User: The target is Chitin-binding type-3 domain-containing protein.

Target sequence: MDMIKLAAEMRTALQYFVTTLDAETQLDKMLEIPSMFPAYEVGKAYKVKDVISYGVNSVGDPQLYQVLQDHTSAAEWTPDTATSLYKAIGVTEGGYPVWVQPLGASDAYNTGDIVSHNGTLYISTMDGNVWSPETYPAGWEVYAE

Starting binder: SMKEKVEEFGKRVTKNPSLEDFEELAKFILMLEFGFSEEKAKEISELLREGIKKEYKKWKARQ

Predicted structure:
Amino acid sequence: MDMIKLAAEMRTALQYFVTTLDAETQLDKMLEIPSMFPAYEVGKAYKVKDVISYGVNSVGDPQLYQVLQDHTSAAEWTPDTATSLYKAIGVTEGGYPVWVQPLGASDAYNTGDIVSHNGTLYISTMDGNVWSPETYPAGWEVYAE
Amino acid sequence: SMKEKVEEFGKRVTKNPSLEDFEELAKFILMLEFGFSEEKAKEISELLREGIKKEYKKWKARQ
Repeated sequence: MDMIKLAAEMRTALQYFVTTLDAETQLDKMLEIPSMFPAYEVGKAYKVKDVISYGVNSVGDPQLYQVLQDHTSAAEWTPDTATSLYKAIGVTEGGYPVWVQPLGASDAYNTGDIVSHNGTLYISTMDGNVWSPETYPAGWEVYAE
Repeated sequence: SMKEKVEEFGKRVTKNPSLEDFEELAKFILMLEFGFSEEKAKEISELLREGIKKEYKKWKARQ
């Protein structure tokens, strides 16, 4: 048994299987693992519904985009500007990230971070905030745009 | 410990790996390569279970 080869095959398979998740029915889970999505690459053939990462959102997490049209990527048409080719996911129309359960202190929310949760905007009142507005309401205030 | 878990896994995989061994390999990769906690790696492996099953079947067919 070649453990190095088997582990490499599994790593490749895991990254592939992440791309088979459906953003329409599994978005919540996809937003919990943004680091597993492939980064945007120039010169790559993308297909409708592919999900990639490009840059970071307002709370410091990788920003995910869904591909809207089959195309080959080009350096002048980046995901954040080419809105006919890419749509930011996990954000409201106003650009606020949806609340996602932090893995721990390293991706916790901090004072002033604004997120959407169940259709309402909240601003964090504390650093190291790993709780939802329901679980710990004192850690959040309703935010008016 | 993580070292003990990796050594035990290596022994099982080199003899007659099961589907559960493939699921555990996926968990170890998620922890070691992607930096997830063990609990999160378990959740991710469950999310990706069908893909892990396909990988096991592919490997088994080559035996």

Reply: All structures and binding changes here come from computational modelling, not measurement.

User: Is complex formation favoured or disfavoured by L25I, K40R and L47I in the binder?

Reply: Strongly disfavoured, the model predicts. Originally, binder Leu25 rests on target Leu6, Ala7 and Met10, Lys40 forms a salt bridge with target Glu32, and Leu47 meets target Leu21 and Lys29. The variant has no reliable placement, so the cause is unclear, and the starting binder remains the working design.

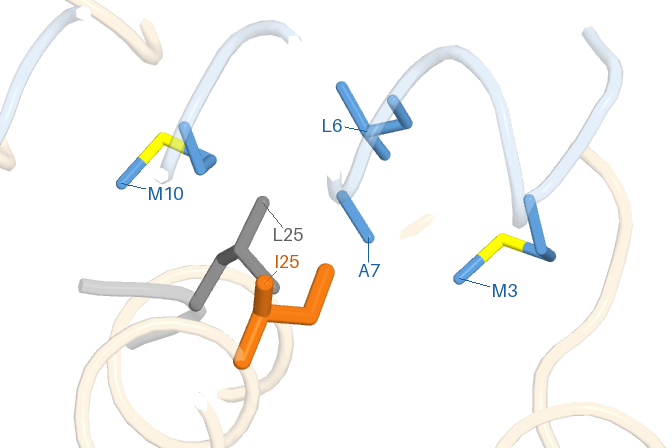
L25I beside target Met3, Leu6, Ala7 and Met10, with the old side chain gray, the new one orange and target residues blue. Throughout, dashed lines are the polar contacts of just the one model drawn; the description keeps to bonds found in a majority of the models.

User: Is binding worse or better with F22I, F36T and E55Q?

Reply: Worse, as predicted. Binder Phe22 covers target Leu6 and Met10, and loop residue Phe36 covers target Ile33, Met36 and Leu103; their smaller replacements only graze the surface. Gln55 removes a like charge near target Glu9, but the lost hydrophobic packing probably matters more.

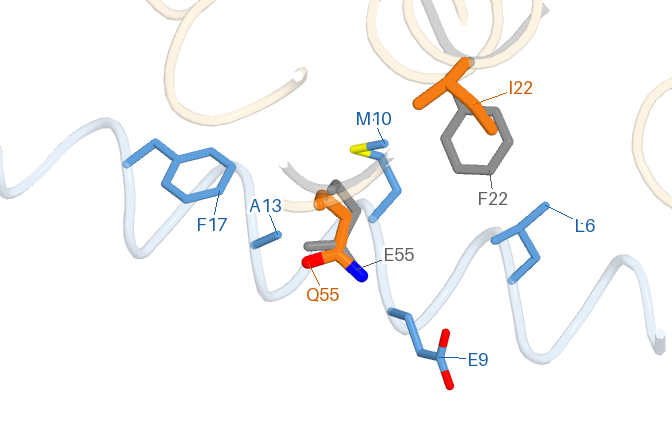
E55Q and F22I with target Leu6, Glu9, Met10, Ala13 and Phe17.

User: If the binder carried V13S, F36Y and L47I, would binding get stronger?

Reply: No, it is expected to weaken. Binder Ser13 loses the valine's contact with target Met1, while Tyr36 and Ile47 keep their predecessors' partners. Binder Phe34 also stops packing against target Arg11. These losses may contribute, though no change is tested alone.

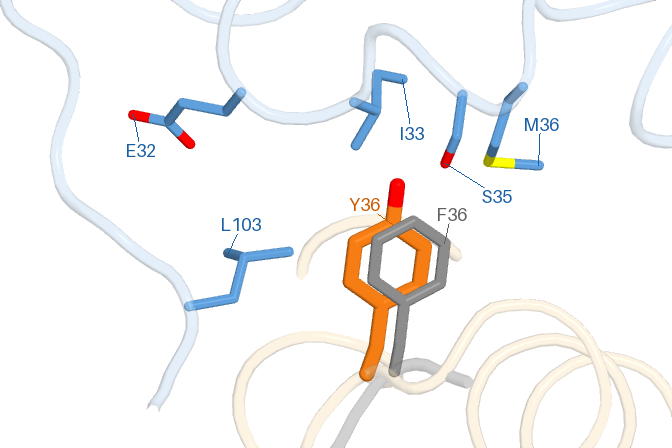
F36Y among target Glu32, Ile33, Met36 and Leu103.

User: If we introduce K40N, I52M and E55F, should we expect improvement?

Reply: No, expect a decline. On the binder's third helix, Met52 adds target Met10 to its Leu14 contact, and Phe55 spreads onto target Leu6, Glu9 and Phe17. However, short, neutral Asn40 loses the salt bridge to target Glu32, and binder Leu25 and Ala26 lose some packing, which may outweigh the gains.

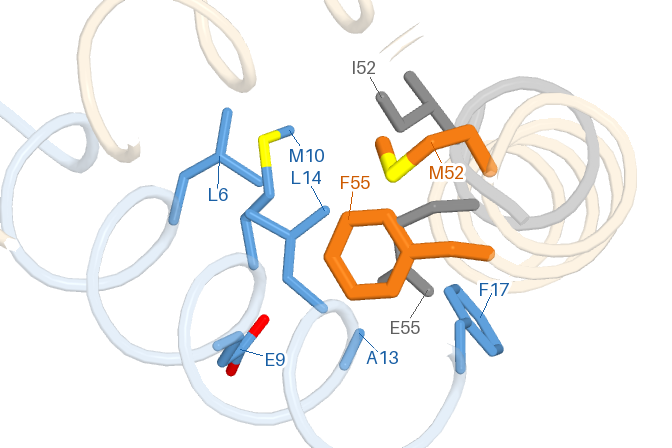
E55F and I52M against target Leu6, Glu9, Met10, Ala13, Leu14 and Phe17.

User: Is binding diminished in the T14L, A26V, R62Y variant?

Reply: Yes, sharply, in the prediction. In the working design, binder Thr14 brushes target Met1, Ala26 sits against target Met10 and Leu14, and Arg62 pairs with target Glu9. Tyrosine cannot supply that charge, and valine suits helices less than alanine, but without a dependable pose these explanations are tentative.

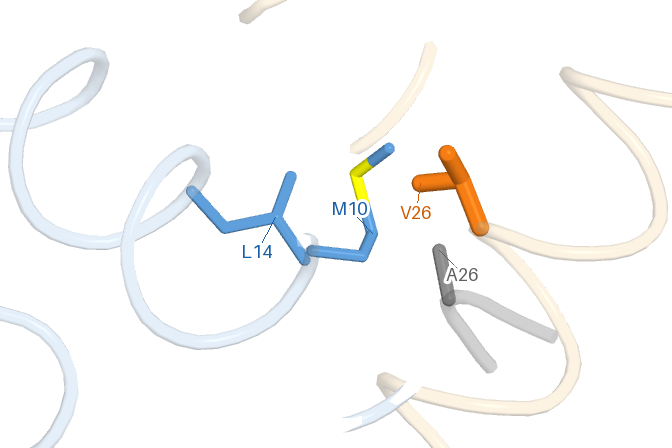
A26V next to target Met10 and Leu14.

User: Would you keep the F34Q, F36Y, E55R variant or drop it?

Reply: Drop it; predicted binding suffers badly, and the model cannot settle on a complex. Binder Phe34, on the second helix, normally lies against target Arg11, Gln15 and Met36, with Phe36 sharing Met36. Polar glutamine may fill that space poorly, and any attraction between binder Arg55 and target Glu9 fails to compensate.

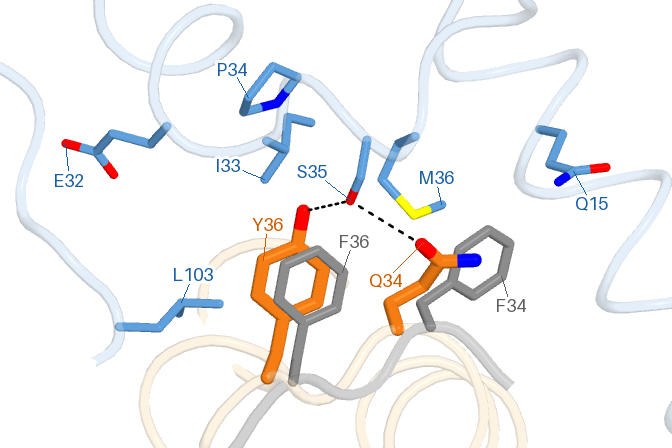
F36Y and F34Q near target Gln15, Glu32, Ile33, Met36 and Leu103.

User: Do F22K, F34Y and I44V favour or disfavour complex formation?

Reply: They are predicted to disfavour it heavily, leaving no trustworthy pose. Lys22 puts a charge where the binder covered target Leu6 and Met10, Tyr34 adds a hydroxyl to a packed ring, and Val44 shortens a side chain touching target Ile33 and Met36. Any of these could be responsible.

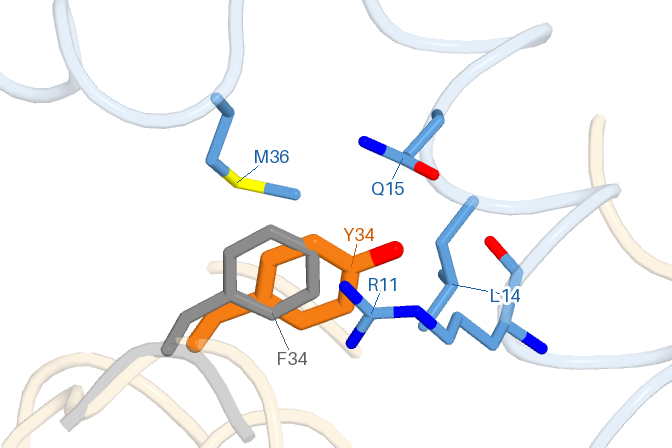
F34Y laid onto the earlier design's pose, with target Arg11, Leu14, Gln15 and Met36.

User: Is binding worse or better with F36L, I44F and L47F?

Reply: Neither; it is predicted to be about the same. Binder Leu36 retains only target Ile33, Phe44 trades target Met36 for Val18 and Glu32, and Phe47 still meets target Leu21 and Lys29. Binder Leu48 loses target Phe17 and Val18. The hydrophobic packing seems to be redistributed without net benefit, so the working design stays.

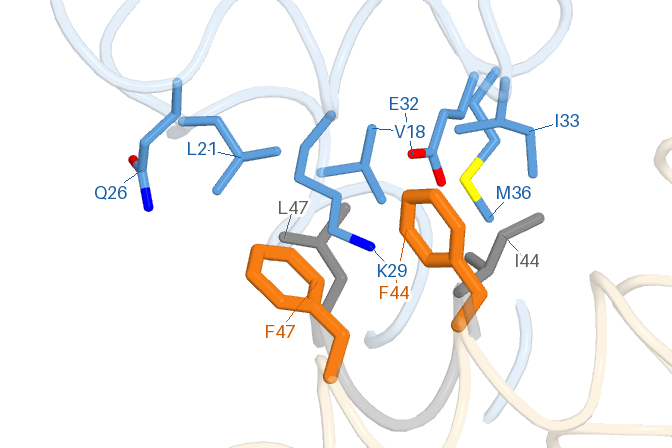
L47F and I44F facing target Val18, Leu21, Lys29, Glu32, Ile33 and Met36.

User: Would a binder carrying L25E, K40F and L47R bind more strongly?

Reply: No, it should weaken greatly, and no credible pose emerges. Binder Glu25 brings a charge to the nonpolar patch of target Leu6, Ala7 and Met10, Phe40 cannot form the salt bridge with target Glu32, and Arg47 replaces a leucine beside positive target Lys29. Each is a plausible mismatch.

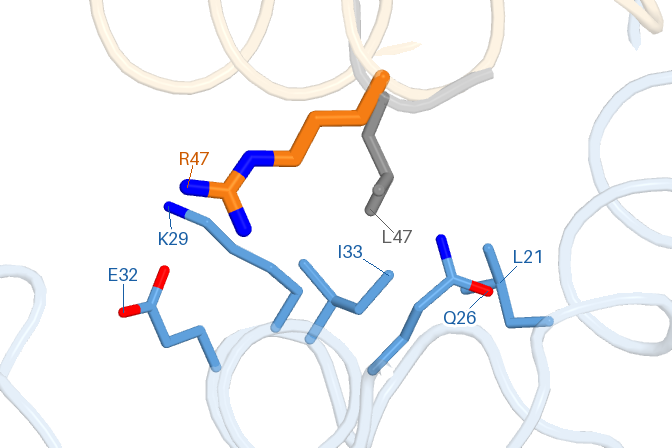
L47R laid onto the earlier design's pose, near target Leu21, Gln26, Lys29, Glu32 and Ile33.

User: Should we expect I29L, F36V and R62Y to improve the binder?

Reply: No, expect a steep decline, with the binder's placement uncertain. Binder Ile29 nestles among target Ala7, Met10, Arg11 and Leu14, where even an isomer might fit differently. Val36 also offers less surface than phenylalanine, and Tyr62 gives up the charge pairing with target Glu9.

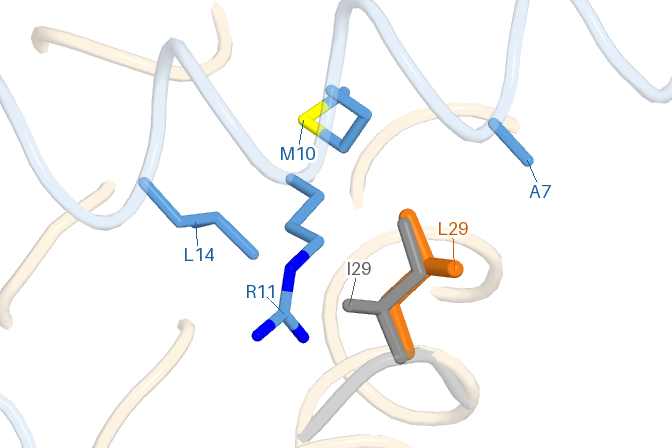
I29L laid onto the earlier design's pose, among target Ala7, Met10, Arg11 and Leu14.

User: Is binding diminished with F22M, F34R and R62M?

Reply: Yes, the computed loss is large. Binder Met22 preserves the contacts with target Leu6 and Met10, but Arg34 only skims the surface its ring predecessor covered, and Met62 abandons target Glu9. Binder Leu30 and Phe36 also lose packing, suggesting that the area around position 34 loosens.

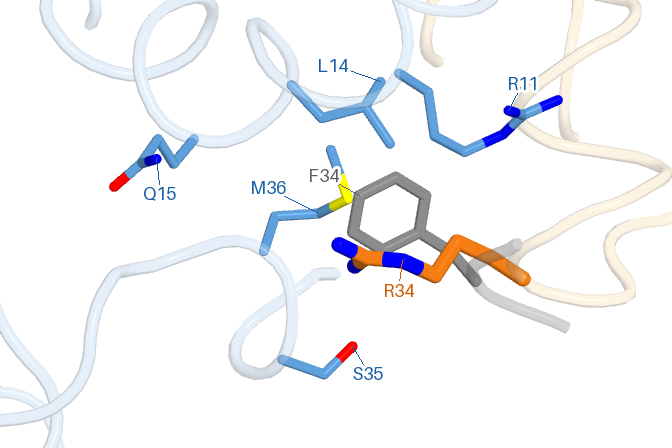
F34R with target Arg11, Leu14, Gln15, Ser35 and Met36.

User: Would you keep or drop the K5L, A26F, E55F variant?

Reply: Keep it; predicted binding improves, and it becomes the working design. Binder Leu5 reaches target Ala7, which the lysine did not, and Phe26 adds target Phe17 to the alanine's contacts. Phe55 replaces a negative charge near target Glu9 with a ring lying across Leu6, Glu9, Met10 and Ala13. Binder Phe22 and Leu25 lose some packing, but greater coverage of this largely nonpolar helix probably compensates. E55F also appeared in an earlier variant that declined, so the accompanying changes matter.

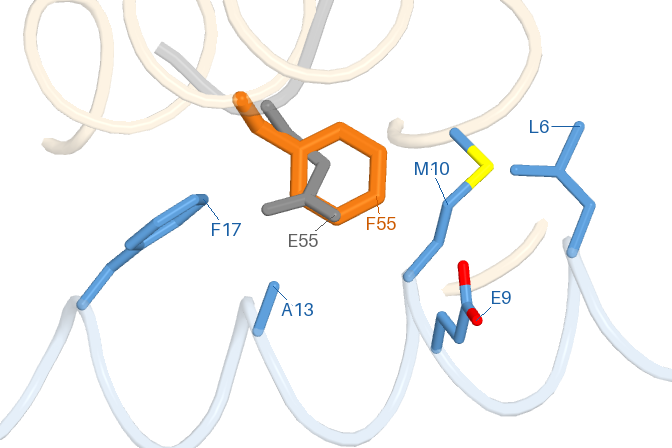
E55F over target Leu6, Glu9, Met10, Ala13 and Phe17.

User: Is complex formation favoured or disfavoured by adding F22L, K40N and G51P?

Reply: Strongly disfavoured in the model, and the pose shifts. Binder Leu22 moves from target Leu6 to Met10, and Asn40 exchanges the Glu32 salt bridge for a hydrogen bond to target Ser106. Pro51 presses on target Phe17, which glycine only brushed, but may distort the binder's third helix.

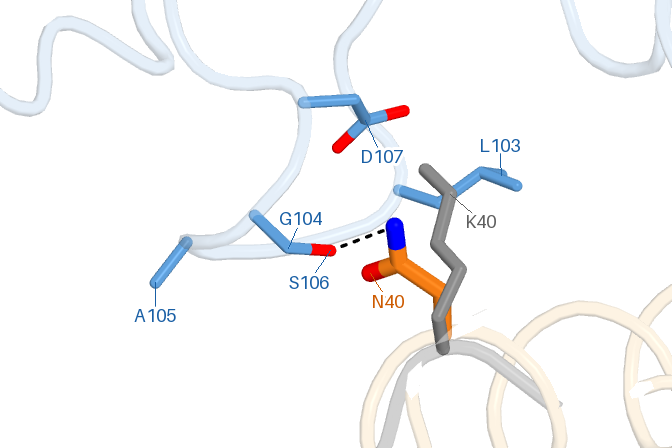
K40N with the old binder laid onto the new pose, beside target Leu103 through Asp107.

User: Is binding worse or better with F26M, G35D and E43K?

Reply: Much worse, by prediction. Binder Met26 loses target Phe17, and Lys43 removes a like charge near target Glu32 without forming a salt bridge. Position 35 has no stable target contact before or after, yet neighbouring Phe36 loses target Ile33 and Leu103. Perhaps the binder's loop needs glycine's flexibility.

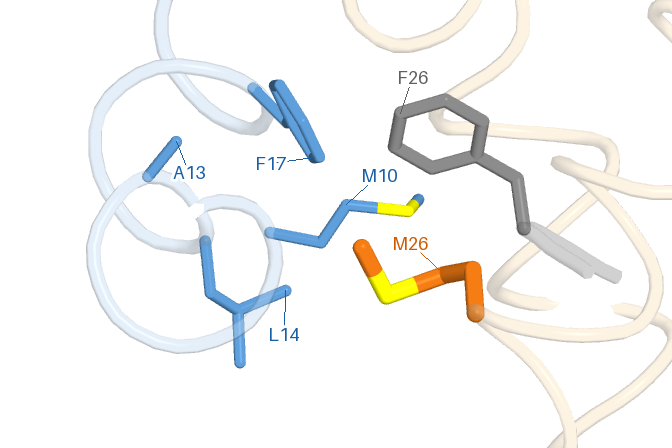
F26M beside target Met10, Ala13, Leu14 and Phe17.

User: If the binder carried V13A, E43Q and L48I, would binding strengthen?

Reply: No, the model has it weakening. Binder Ala13 loses target Met1, and Ile48 holds target Phe17 but lets go of Val18 and Leu21. Gln43 removes the charge near target Glu32 but makes no lasting contact. Reduced nonpolar packing is the likeliest explanation.

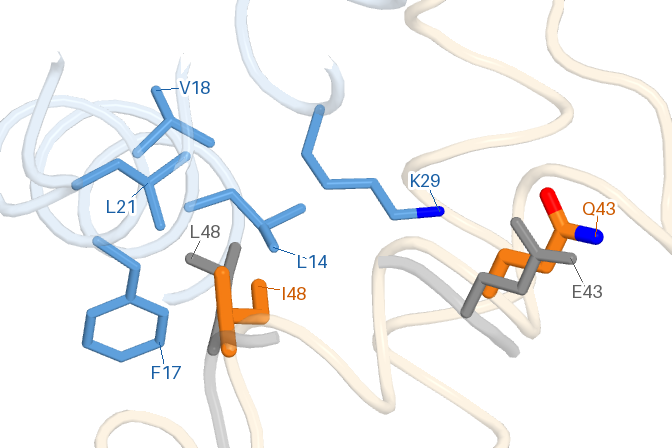
L48I and E43Q with target Leu14, Phe17, Val18, Leu21 and Lys29.

User: If we introduce L5K, F22L and F26H, should the binder improve?

Reply: No, expect no meaningful change, so the working design stands. Binder Lys5 gives up target Ala7, Leu22 swaps target Leu6 for Met10, and His26 keeps target Met10 and Phe17 but loses Leu14. Meanwhile, binder Leu25 regains target Leu6 and Ala7. Leu5 and Phe26 thus seem replaceable, pointing indirectly to Phe55 in the earlier gain.

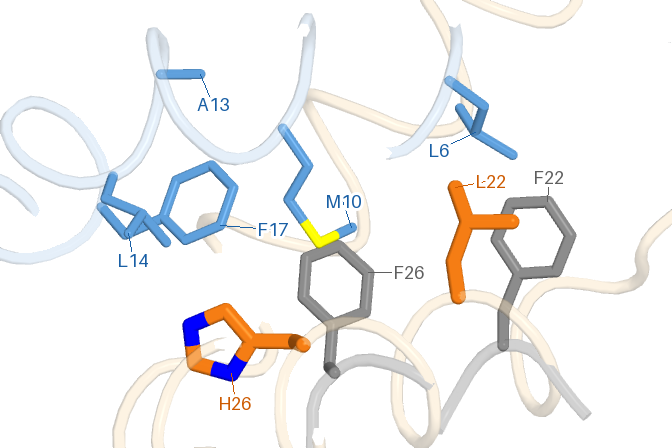
F26H and F22L against target Leu6, Met10, Ala13, Leu14 and Phe17.

User: Is binding diminished in the F26R, L47R, F55Y variant?

Reply: Yes, severely, according to the model, which finds no convincing pose. Binder Arg26 brings charge to a site facing target Met10, Leu14 and Phe17, and Arg47 does so beside target Leu21 and Lys29. These look more disruptive than the hydroxyl added at binder position 55, though the effects cannot be separated.

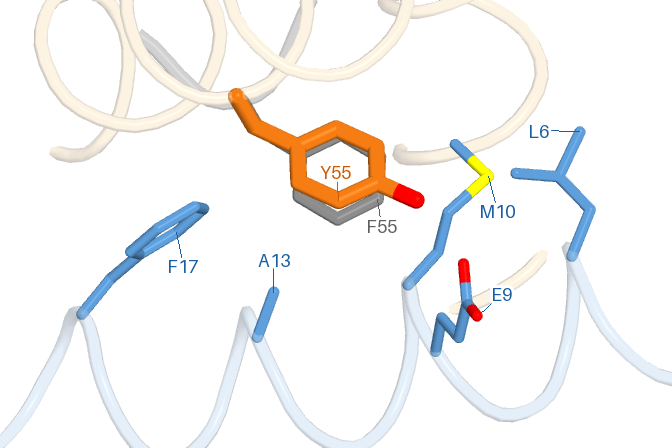
F55Y laid onto the earlier design's pose, with target Leu6, Glu9, Met10, Ala13 and Phe17.

User: Would you keep the V13M, T14V, S45M variant or drop it?

Reply: Keep it; binding is predicted to improve, making this the working design. On the binder's first helix, the longer Met13 retains target Met1 and also reaches Leu6. Val14 loses threonine's faint touch on Met1, and position 45 stays off the interface. Other contacts shift, with binder Phe22 regaining target Met10 and Phe26 losing target Phe17. Met13 is the most direct explanation, but it is not isolated.

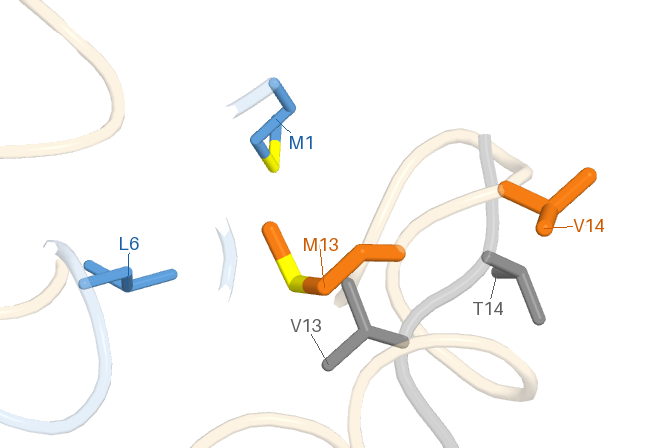
V13M and T14V near target Met1 and Leu6.

User: Which design is best overall, and what does this target want?

Reply: That last variant is best, with a confidently modelled interface and far better predicted binding than the start. It carries K5L, V13M, T14V, A26F, S45M and E55F.

Final sequence: SMKELVEEFGKRMVKNPSLEDFEELFKFILMLEFGFSEEKAKEIMELLREGIKKFYKKWKARQ

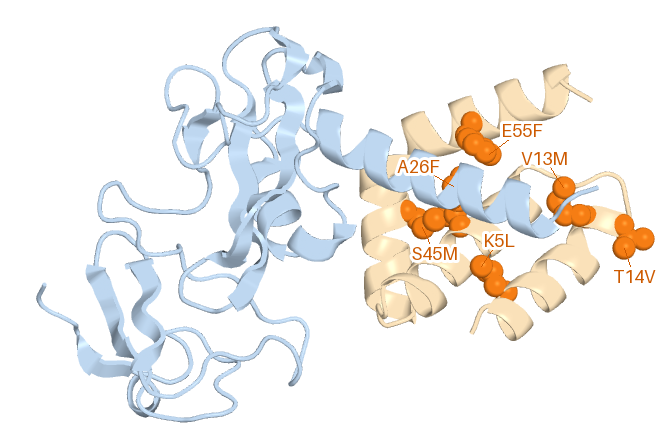
The final complex, with the target pale blue, the binder pale orange and side chains that differ from the start as orange spheres.

The predictions favour broad hydrophobic coverage of the target from Met1 to Leu21, especially around Met10 and Leu14. Binder Phe9, Met13, Phe22, Phe26, Ile29, Leu30, Leu48 and Phe55 supply it. Position 13 seems to prefer a long nonpolar side chain and position 55 an aromatic ring, while 22 and 26 allow some variation.

Around target Ile33, Met36 and Leu103, the model favours binder Phe34 and bulky hydrophobic residues at 36 and 44, with another at 47 against target Leu21 and Lys29. Salt bridges complete the interface: binder Glu33 to target Arg11, Lys40 to target Glu32, and Arg62 to target Glu9.

Although the changes always come in groups, the predictions argue against replacing binder Phe34, Lys40 or Arg62, putting charges at packing positions 22, 25, 26 and 47, shrinking positions 13 and 36 to small side chains, or disturbing the loop glycine and placing proline in the third helix.